Interviewer: The target is an ATP-dependent zinc protease from Gammaproteobacteria.

Target sequence: MTDNKEKNVVGWREWLTLPSLGIDAIKAKIDTGARSSAIHAYSIETELIEGQEFAIFQVHPMQDDLSNSITCRAPIVDRRIVRDSGGHEEERLFISTTVEFMGKHWEAEFSLTNRENMAFRMLLGRTSLVGGGLIVDPARSFTQGEELAAKKPTASKESQL

Starting minibinder: QLSFRELAREFMEALRKGDSDEVFELFRELFRRYRRSNSSTDAKLFEIVQTAFQRFTLKAALQ

This is the structural model for those sequences.
Amino acid sequence: MTDNKEKNVVGWREWLTLPSLGIDAIKAKIDTGARSSAIHAYSIETELIEGQEFAIFQVHPMQDDLSNSITCRAPIVDRRIVRDSGGHEEERLFISTTVEFMGKHWEAEFSLTNRENMAFRMLLGRTSLVGGGLIVDPARSFTQGEELAAKKPTASKESQL
Amino acid sequence: QLSFRELAREFMEALRKGDSDEVFELFRELFRRYRRSNSSTDAKLFEIVQTAFQRFTLKAALQ
């Protein structure tokens, strides 16, 4: 067995890094049943910067620490109608951002959703898995996990006096 | 050790060279410093850096 095959195998849930958003660790469900990826975001605003539309939004990467939010900015690449689990349709913004896992970096698209009942702040769907060349082993979890569990997000600017 | 402005200058040079590994490394360091900085000058410069980085990664994805 070569290390290259293990470098592209992920569990059904992982801690990932989103470097362009400044998120060192976010817990993601790896979901081959979903075409698109999603991030739980709130306070979503848009701005136009030099001809490119950007979304500005807040993320709580640690679900048990609501006092720690990260302000994120990412280019908007699409607006699409999506159907939720209850059959309701809504228009969602899709951003592009860099995903980092096991030393790999690739661009992936994420819808921004503000629904609060997700067990995960992030869902990684098929287009992102294909983009990263990833294969899912449903028997694994947090394959990089011990190091990521020790690296909680540092204090935000708001907590520094 | 380089100042925030000097790191930002190196970042822009890495972008011009297309050195993706250096671009990512410098951006991560600039973001770490930005999160801890109270300087309005650093914040304005970081907005430029972040916009340039995001355009770099978006352009690569659209090819």
């Amino acid at each position: 067995m070569t290390d290259n095959k293990e470098k592209n195998v992920v569990g059904w849930r992982e801690w990932l890094t989103l470097p362009s958003l400044g998120i060192d660790a976010i817990k993601a469900k790896i979901d081959t049943g979903a075409r698109s990826s999603a991030i739980h975001a709130y306070s979503i605003e848009t701005e136009l910067i030099e001809g490119q539309e950007f979304a500005i939004f807040q993320v709580h990467p640690m679900q048990d620490d609501l006092s720690n939010s990260i302000t994120c900015r990412a280019p908007i690449v699409d607006r699409r109608i999506v159907r939720d689990s209850g059959g309701h349709e809504e228009e969602r913004l899709f951003i592009s951002t860099t995903v980092e896992f096991m030393g790999k970096h690739w661009e992936a698209e994420f819808s921004l959703t503000n629904r609060e009942n997700m067990a995960f702040r992030m869902l990684l769907g098929r287009t992102s898995l294909v983009g990263g060349g990833l294969i899912v082993d449903p028997a694994r979890s947090f394959t990089q996990g011990e190091e990521l569990a020790a690296k909680k997000p540092t204090a935000s600017k708001e907590s520094q006096l | 050790q380089l100042s925030f402005r000097e790191l930002a200058r190196e970042f822009m040079e890495a972008l011009r060279k297309g050195d993706s590994d250096e671009v990512f490394e410098l951006f991560r360091e600039l973001f770490r410093r930005y999160r801890r900085s109270n300087s309005s000058t650093d914040a304005k410069l970081f907005e430029i850096v972040q916009t340039a980085f995001q355009r770099f990664t978006l352009k690569a994805a659209l090819q």

Designer: All structures and changes in binding described here are computed predictions, not measurements.

Interviewer: The first mutant of the binder is Phe27Gln+Tyr34His+Gln50Ala. How does it fare?

Designer: It ranks lower than the start, which remains the working design. Two aromatic side chains in helix 2 become more polar, and one in helix 3 is shortened. Neither design has a reliable placement on the target, so contacts cannot explain the drop.

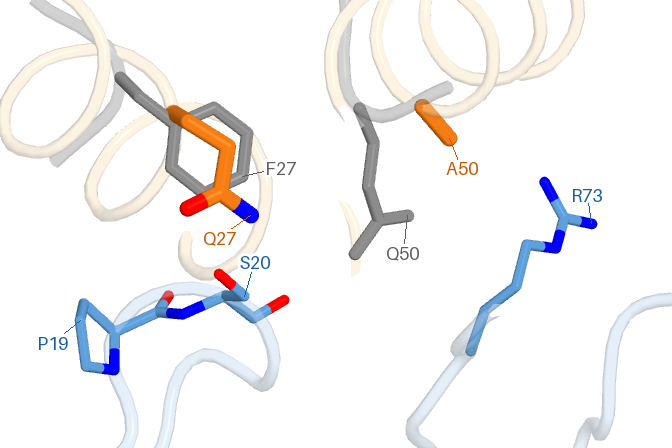
Phe27Gln and Gln50Ala near target Pro19, Ser20 and Arg73, with old side chains gray, new ones orange and target residues blue. Dashes in these pictures mark polar contacts in a single prediction; the description keeps to bonds found in a majority of the models.

Interviewer: What about Arg28Asn+Arg35Tyr?

Designer: This pair ranks lower and is dropped. It removes two positive charges from helix 2, but the binding mode is still too uncertain to say whether charge is the reason.

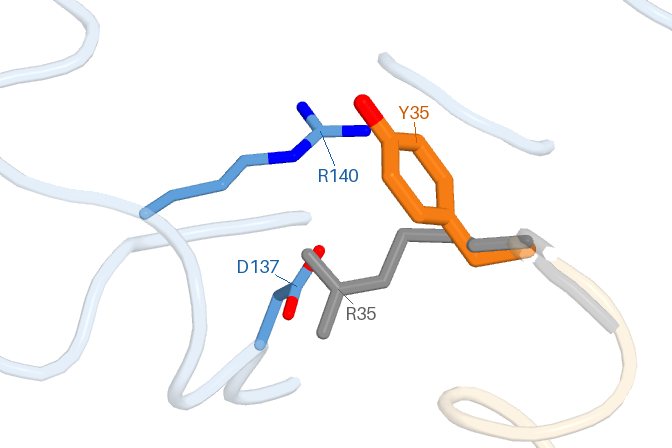
Arg35Tyr with target Asp137 and Arg140, the old binder laid onto the new pose.

Interviewer: And Phe53Trp, in helix 3?

Designer: The ranking is essentially unchanged, so Phe53 stays. The larger ring does nothing to settle the binder's position.

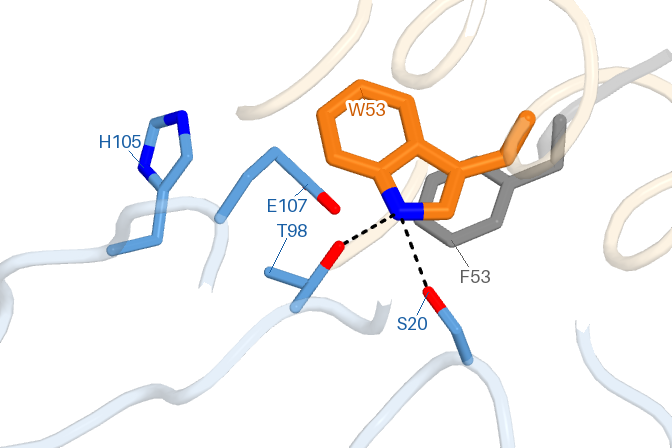
Phe53Trp with target Ser20, Thr98, His105 and Glu107.

Interviewer: How does Arg35Gly+Glu47Asp do?

Designer: Lower than the start, so it is set aside. Glycine and aspartate both favor helices less than the residues they replace, which may matter, but there are no trustworthy contacts to compare.

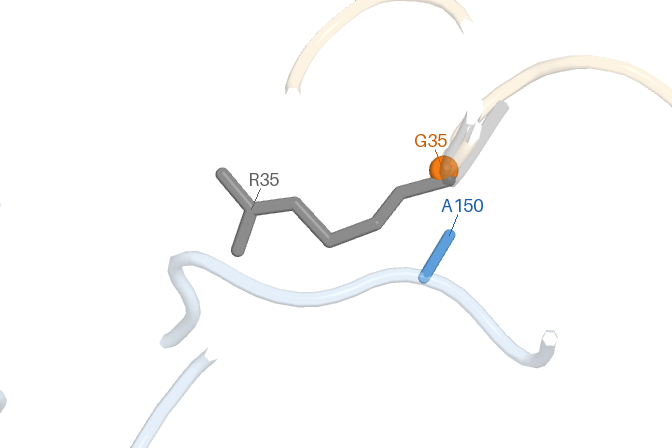
Arg35Gly with target Ala150, the old binder laid onto the new pose.

Interviewer: Next is Gln50His+Thr51Leu, in helix 3.

Designer: It ranks higher and becomes the working design. Where the start had no dependable pose, His50 now hydrogen-bonds to the backbone of target Ser20, and Leu51 lies against target Ile49 and Phe54. Leucine plausibly suits those nonpolar strand residues better than a small, polar threonine, though the two substitutions share the credit.

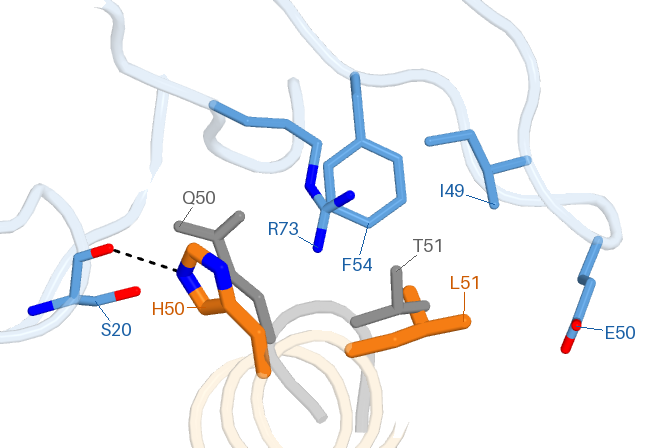
Gln50His and Thr51Leu with target Ser20, Ile49, Glu50, Phe54 and Arg73.

Interviewer: What happens with Val23Ala+Thr57Ala?

Designer: The mutant ranks far lower, and neither substitution is kept. The pose becomes uncertain again. Thr57, in helix 3, had rested on target Glu107. Val23, in helix 2, had no consistent target contact, but may support the binder's own fold. This pair alone cannot tell us which loss matters.

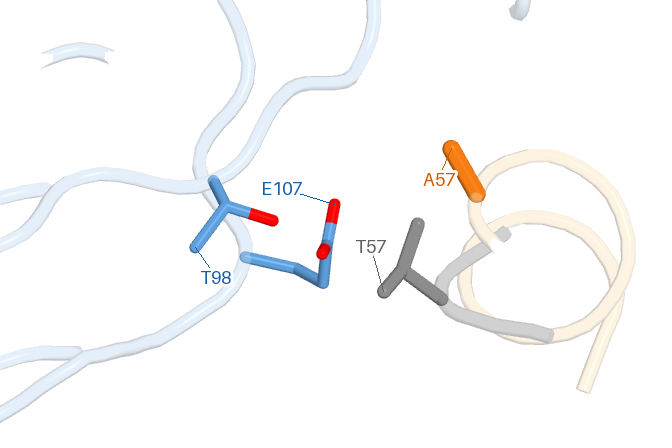
Thr57Ala with target Thr98 and Glu107.

Interviewer: And Arg28Lys+Leu51Trp?

Designer: That ranks much lower, so the working design stands. Arg28 had formed a salt bridge with target Glu100, and Leu51 had covered target Ile49 and Phe54; now no clear pose remains. Lysine keeps the charge but lacks arginine's broad hydrogen-bonding group, while tryptophan may be too bulky for the leucine's place. Either could be responsible.

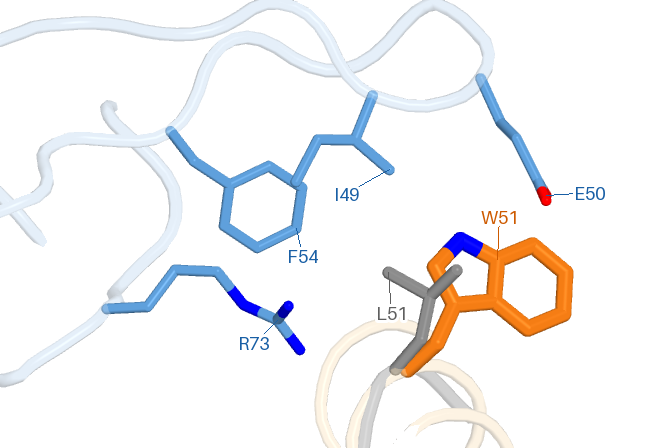
Leu51Trp with target Ile49, Glu50, Phe54 and Arg73, the mutant laid onto the earlier design's pose.

Interviewer: What does Glu47Ile do by itself?

Designer: It ranks far lower, and Glu47 stays. This helix 3 glutamate had made a salt bridge with target Arg73. Isoleucine cannot pair with that charge, and the binder loses its defined placement, which suggests that the bridge helps position it at this stage.

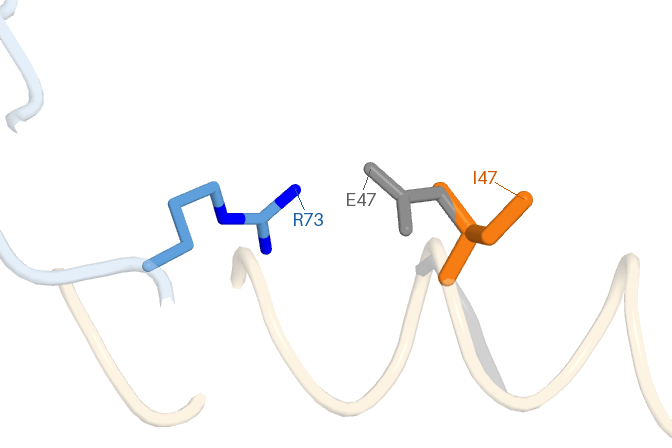
Glu47Ile with target Arg73, the mutant laid onto the earlier design's pose.

Interviewer: Then comes Phe31Met, in helix 2.

Designer: This one ranks higher and is carried forward. Phe31 had leaned on target Leu21 and Gly22. Methionine keeps only the Gly22 contact, while the binder's Leu51 now also reaches target Arg73. A slimmer, flexible side chain may let the helices seat more comfortably.

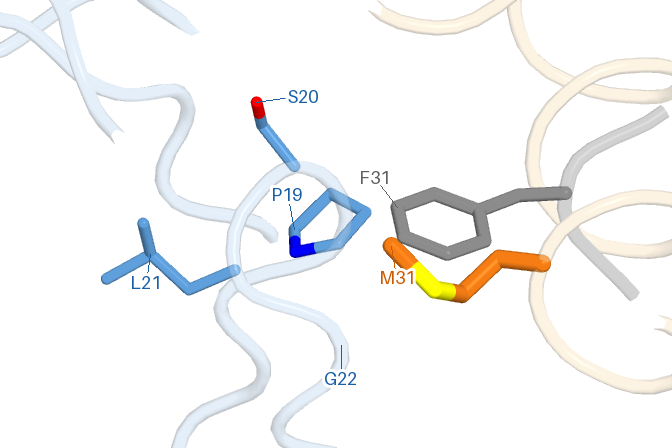
Phe31Met with target Pro19, Ser20, Leu21 and Gly22.

Interviewer: How about Thr57Ala+Leu62Arg?

Designer: It ranks higher, and both join the working design. Ala57 gives up threonine's hydrogen bond to target Glu107 but still sits against it. Arg62, near the end of helix 3, only grazes target Gln52 and Val77, where leucine had no regular contact. Elsewhere, binder Phe24 gains packing on target Pro19 and Glu100, and binder Phe53 on target Thr98, perhaps reflecting a closer fit. Since alanine is acceptable at 57 here, Val23Ala becomes the likelier cause of the earlier drop, although the backgrounds differ.

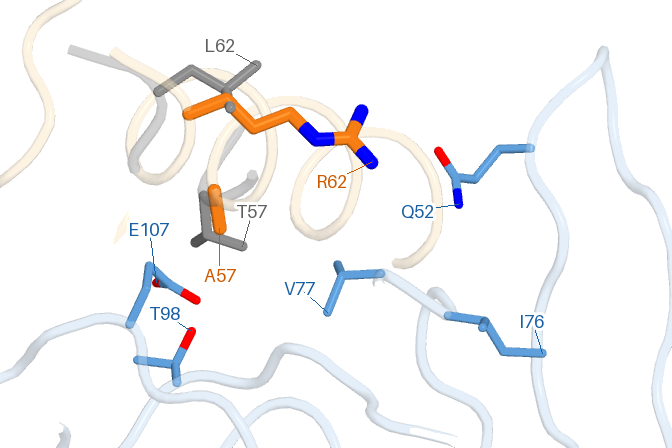
Thr57Ala and Leu62Arg with target Gln52, Ile76, Val77, Thr98 and Glu107.

Interviewer: What comes of Phe27Met+Ala61Arg?

Designer: A much lower ranking, so it is discarded. Phe27 had pressed against target Ser20, and methionine makes no lasting contact. Arg61 touches target Glu107 as alanine did, without forming a salt bridge. The binder shifts and picks up contacts around target Pro19 and Ser20, but its Phe24, Leu51 and Phe53 leave target Glu100, Ile49 and Thr98, respectively. Either the missing ring or the added bulk could be displacing it.

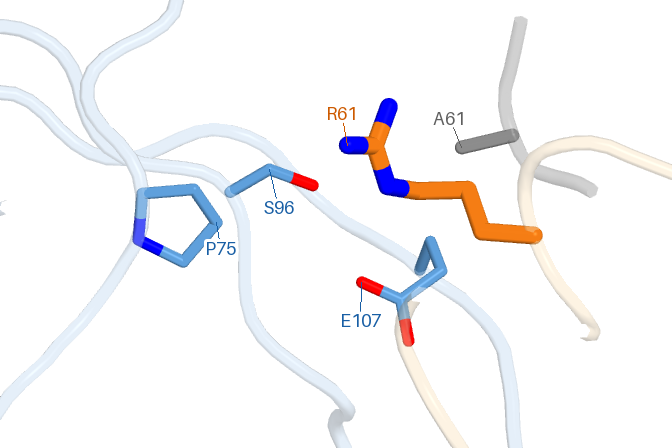
Ala61Arg with target Pro75, Ser96 and Glu107.

Interviewer: And Ala57Gly?

Designer: Glycine ranks far lower, and alanine is retained. Ala57's methyl group had nestled against target Glu107, and without it the pose is no longer reliable. Threonine and alanine both offer a packing surface here. Glycine offers almost none and probably loosens the helix too.

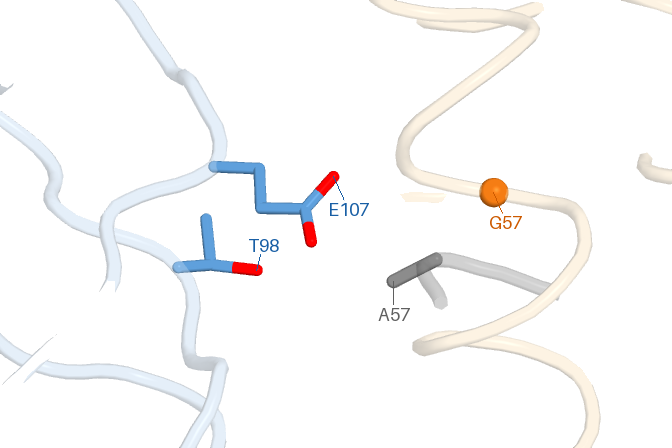
Ala57Gly with target Thr98 and Glu107.

Interviewer: Where does Arg28Met+Leu58Phe land?

Designer: Far lower than the working design, which is kept. Met28 contacts target Pro19 but loses arginine's packing and salt bridge with target Glu100. In helix 3, Leu58 had rested on target Pro75, whereas phenylalanine meets target Val77 and Ser96. Binder Leu51 also comes off target Ile49. The lost charge pair and the larger ring are both plausible causes.

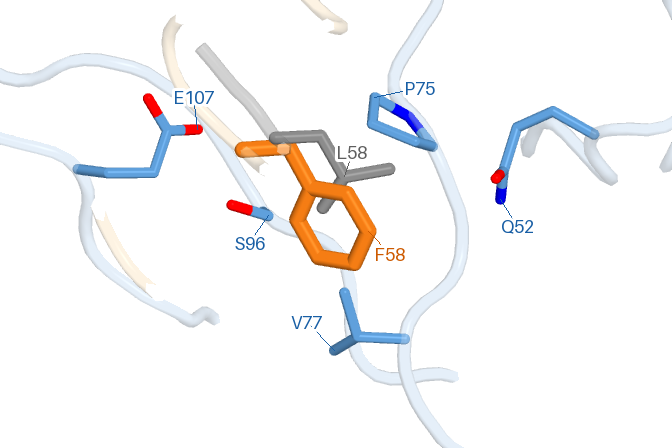
Leu58Phe with target Gln52, Pro75, Val77, Ser96 and Glu107.

Interviewer: What about Ile48Arg, in helix 3?

Designer: It ranks about level and is not adopted. Neither side chain engages the target consistently, which probably explains the tolerance. Binder Arg35 loses its hydrogen bond to the backbone of target Gly22, with little apparent cost.

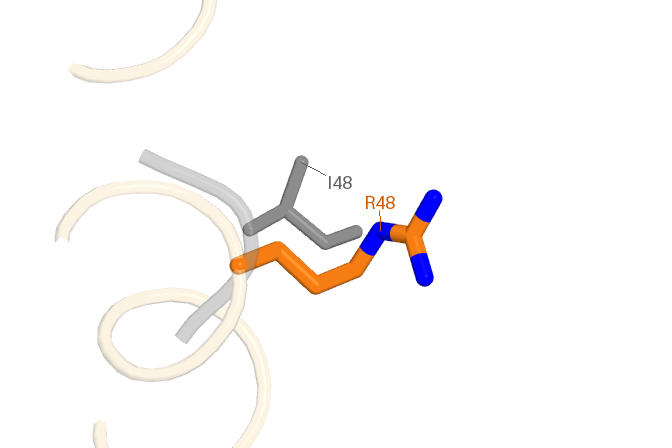
Ile48Arg, with no target residue close enough to be drawn.

Interviewer: How does Lys17Arg+Met31Gln+Arg55Leu compare?

Designer: The trio ranks higher and becomes the working design. Position 17, in helix 1, has no stable target contact either way. Met31 had only brushed target Pro19, Ser20 and Gly22, while glutamine hydrogen-bonds to the Pro19 backbone. In helix 3, Leu55 trades arginine's salt bridge with target Glu50 for packing on target Gln52 and Phe54. Binder Phe27 also gains contact with target Pro19, and binder Tyr34 packs and hydrogen-bonds with target Lys157. A polar partner for the backbone and more nonpolar cover both make chemical sense, but neither is isolated.

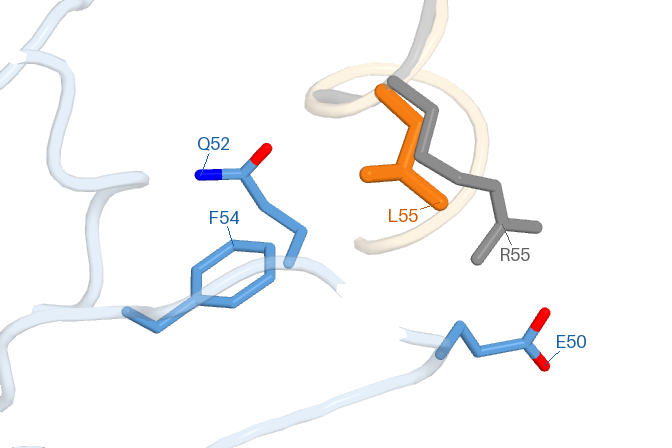
Arg55Leu with target Glu50, Gln52 and Phe54.

Interviewer: And Phe4Ser+Phe53Trp?

Designer: The ranking hardly moves, so the working design stays. Position 4, in helix 1, has no sustained target contact before or after. Phe53 had packed on target Ser20 and Thr98; tryptophan keeps the Thr98 packing and hydrogen-bonds to both. Meanwhile, binder Phe27 and Gln54 lose their contacts with target Ser20, so gains and losses may cancel.

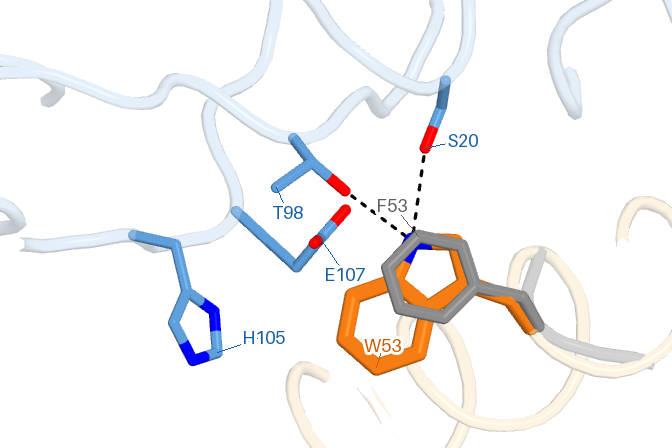
Phe53Trp with target Ser20, Thr98, His105 and Glu107.

Interviewer: Which design is best overall?

Designer: The one carrying Lys17Arg+Phe31Gln+Gln50His+Thr51Leu+Arg55Leu+Thr57Ala+Leu62Arg. It ranks far higher than the start, and its interface is confidently predicted.

Final sequence: QLSFRELAREFMEALRRGDSDEVFELFRELQRRYRRSNSSTDAKLFEIVHLAFQLFALKAARQ

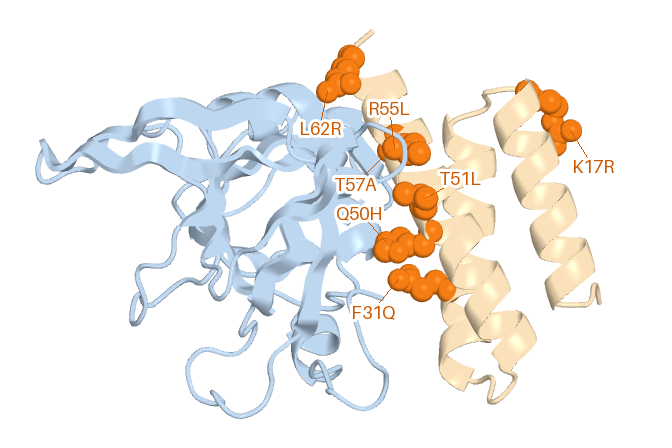
The whole final complex, with the target pale blue, the binder pale orange and side chains that differ from the start as orange spheres.

Interviewer: So what does this target want from a binder?

Designer: The predictions favor two helices that combine nonpolar packing with well-placed polar groups. Helix 3 lays leucines at 51, 55 and 58 across target Ile49, Gln52, Phe54 and Pro75. Its Gln54 hydrogen-bonds to target Ser20 and Arg73, and alanines at 57 and 61 fit against target Glu107. Aromatic rings at binder positions 24, 27 and 53 cover the area around target Pro19, Ser20 and Thr98.

The backbone from target Pro19 to Gly22 takes hydrogen bonds from binder Gln31, His50 and Arg35. Binder Arg28 and Arg35 pair with target Glu100 and Asp24, while binder Asp21 bonds to target His105, and Tyr34 and Ser37 to target Lys157. Binder Glu47 is worth keeping, although its bridge to target Arg73 is not among the final contacts.

On their own, glycine at 57 and isoleucine at 47 sharply weaken predicted binding. The predictions also caution against bulkier residues at 51, 58 and 61, trimming Val23, and replacing Phe27 or Arg28, though that evidence comes only from combined substitutions.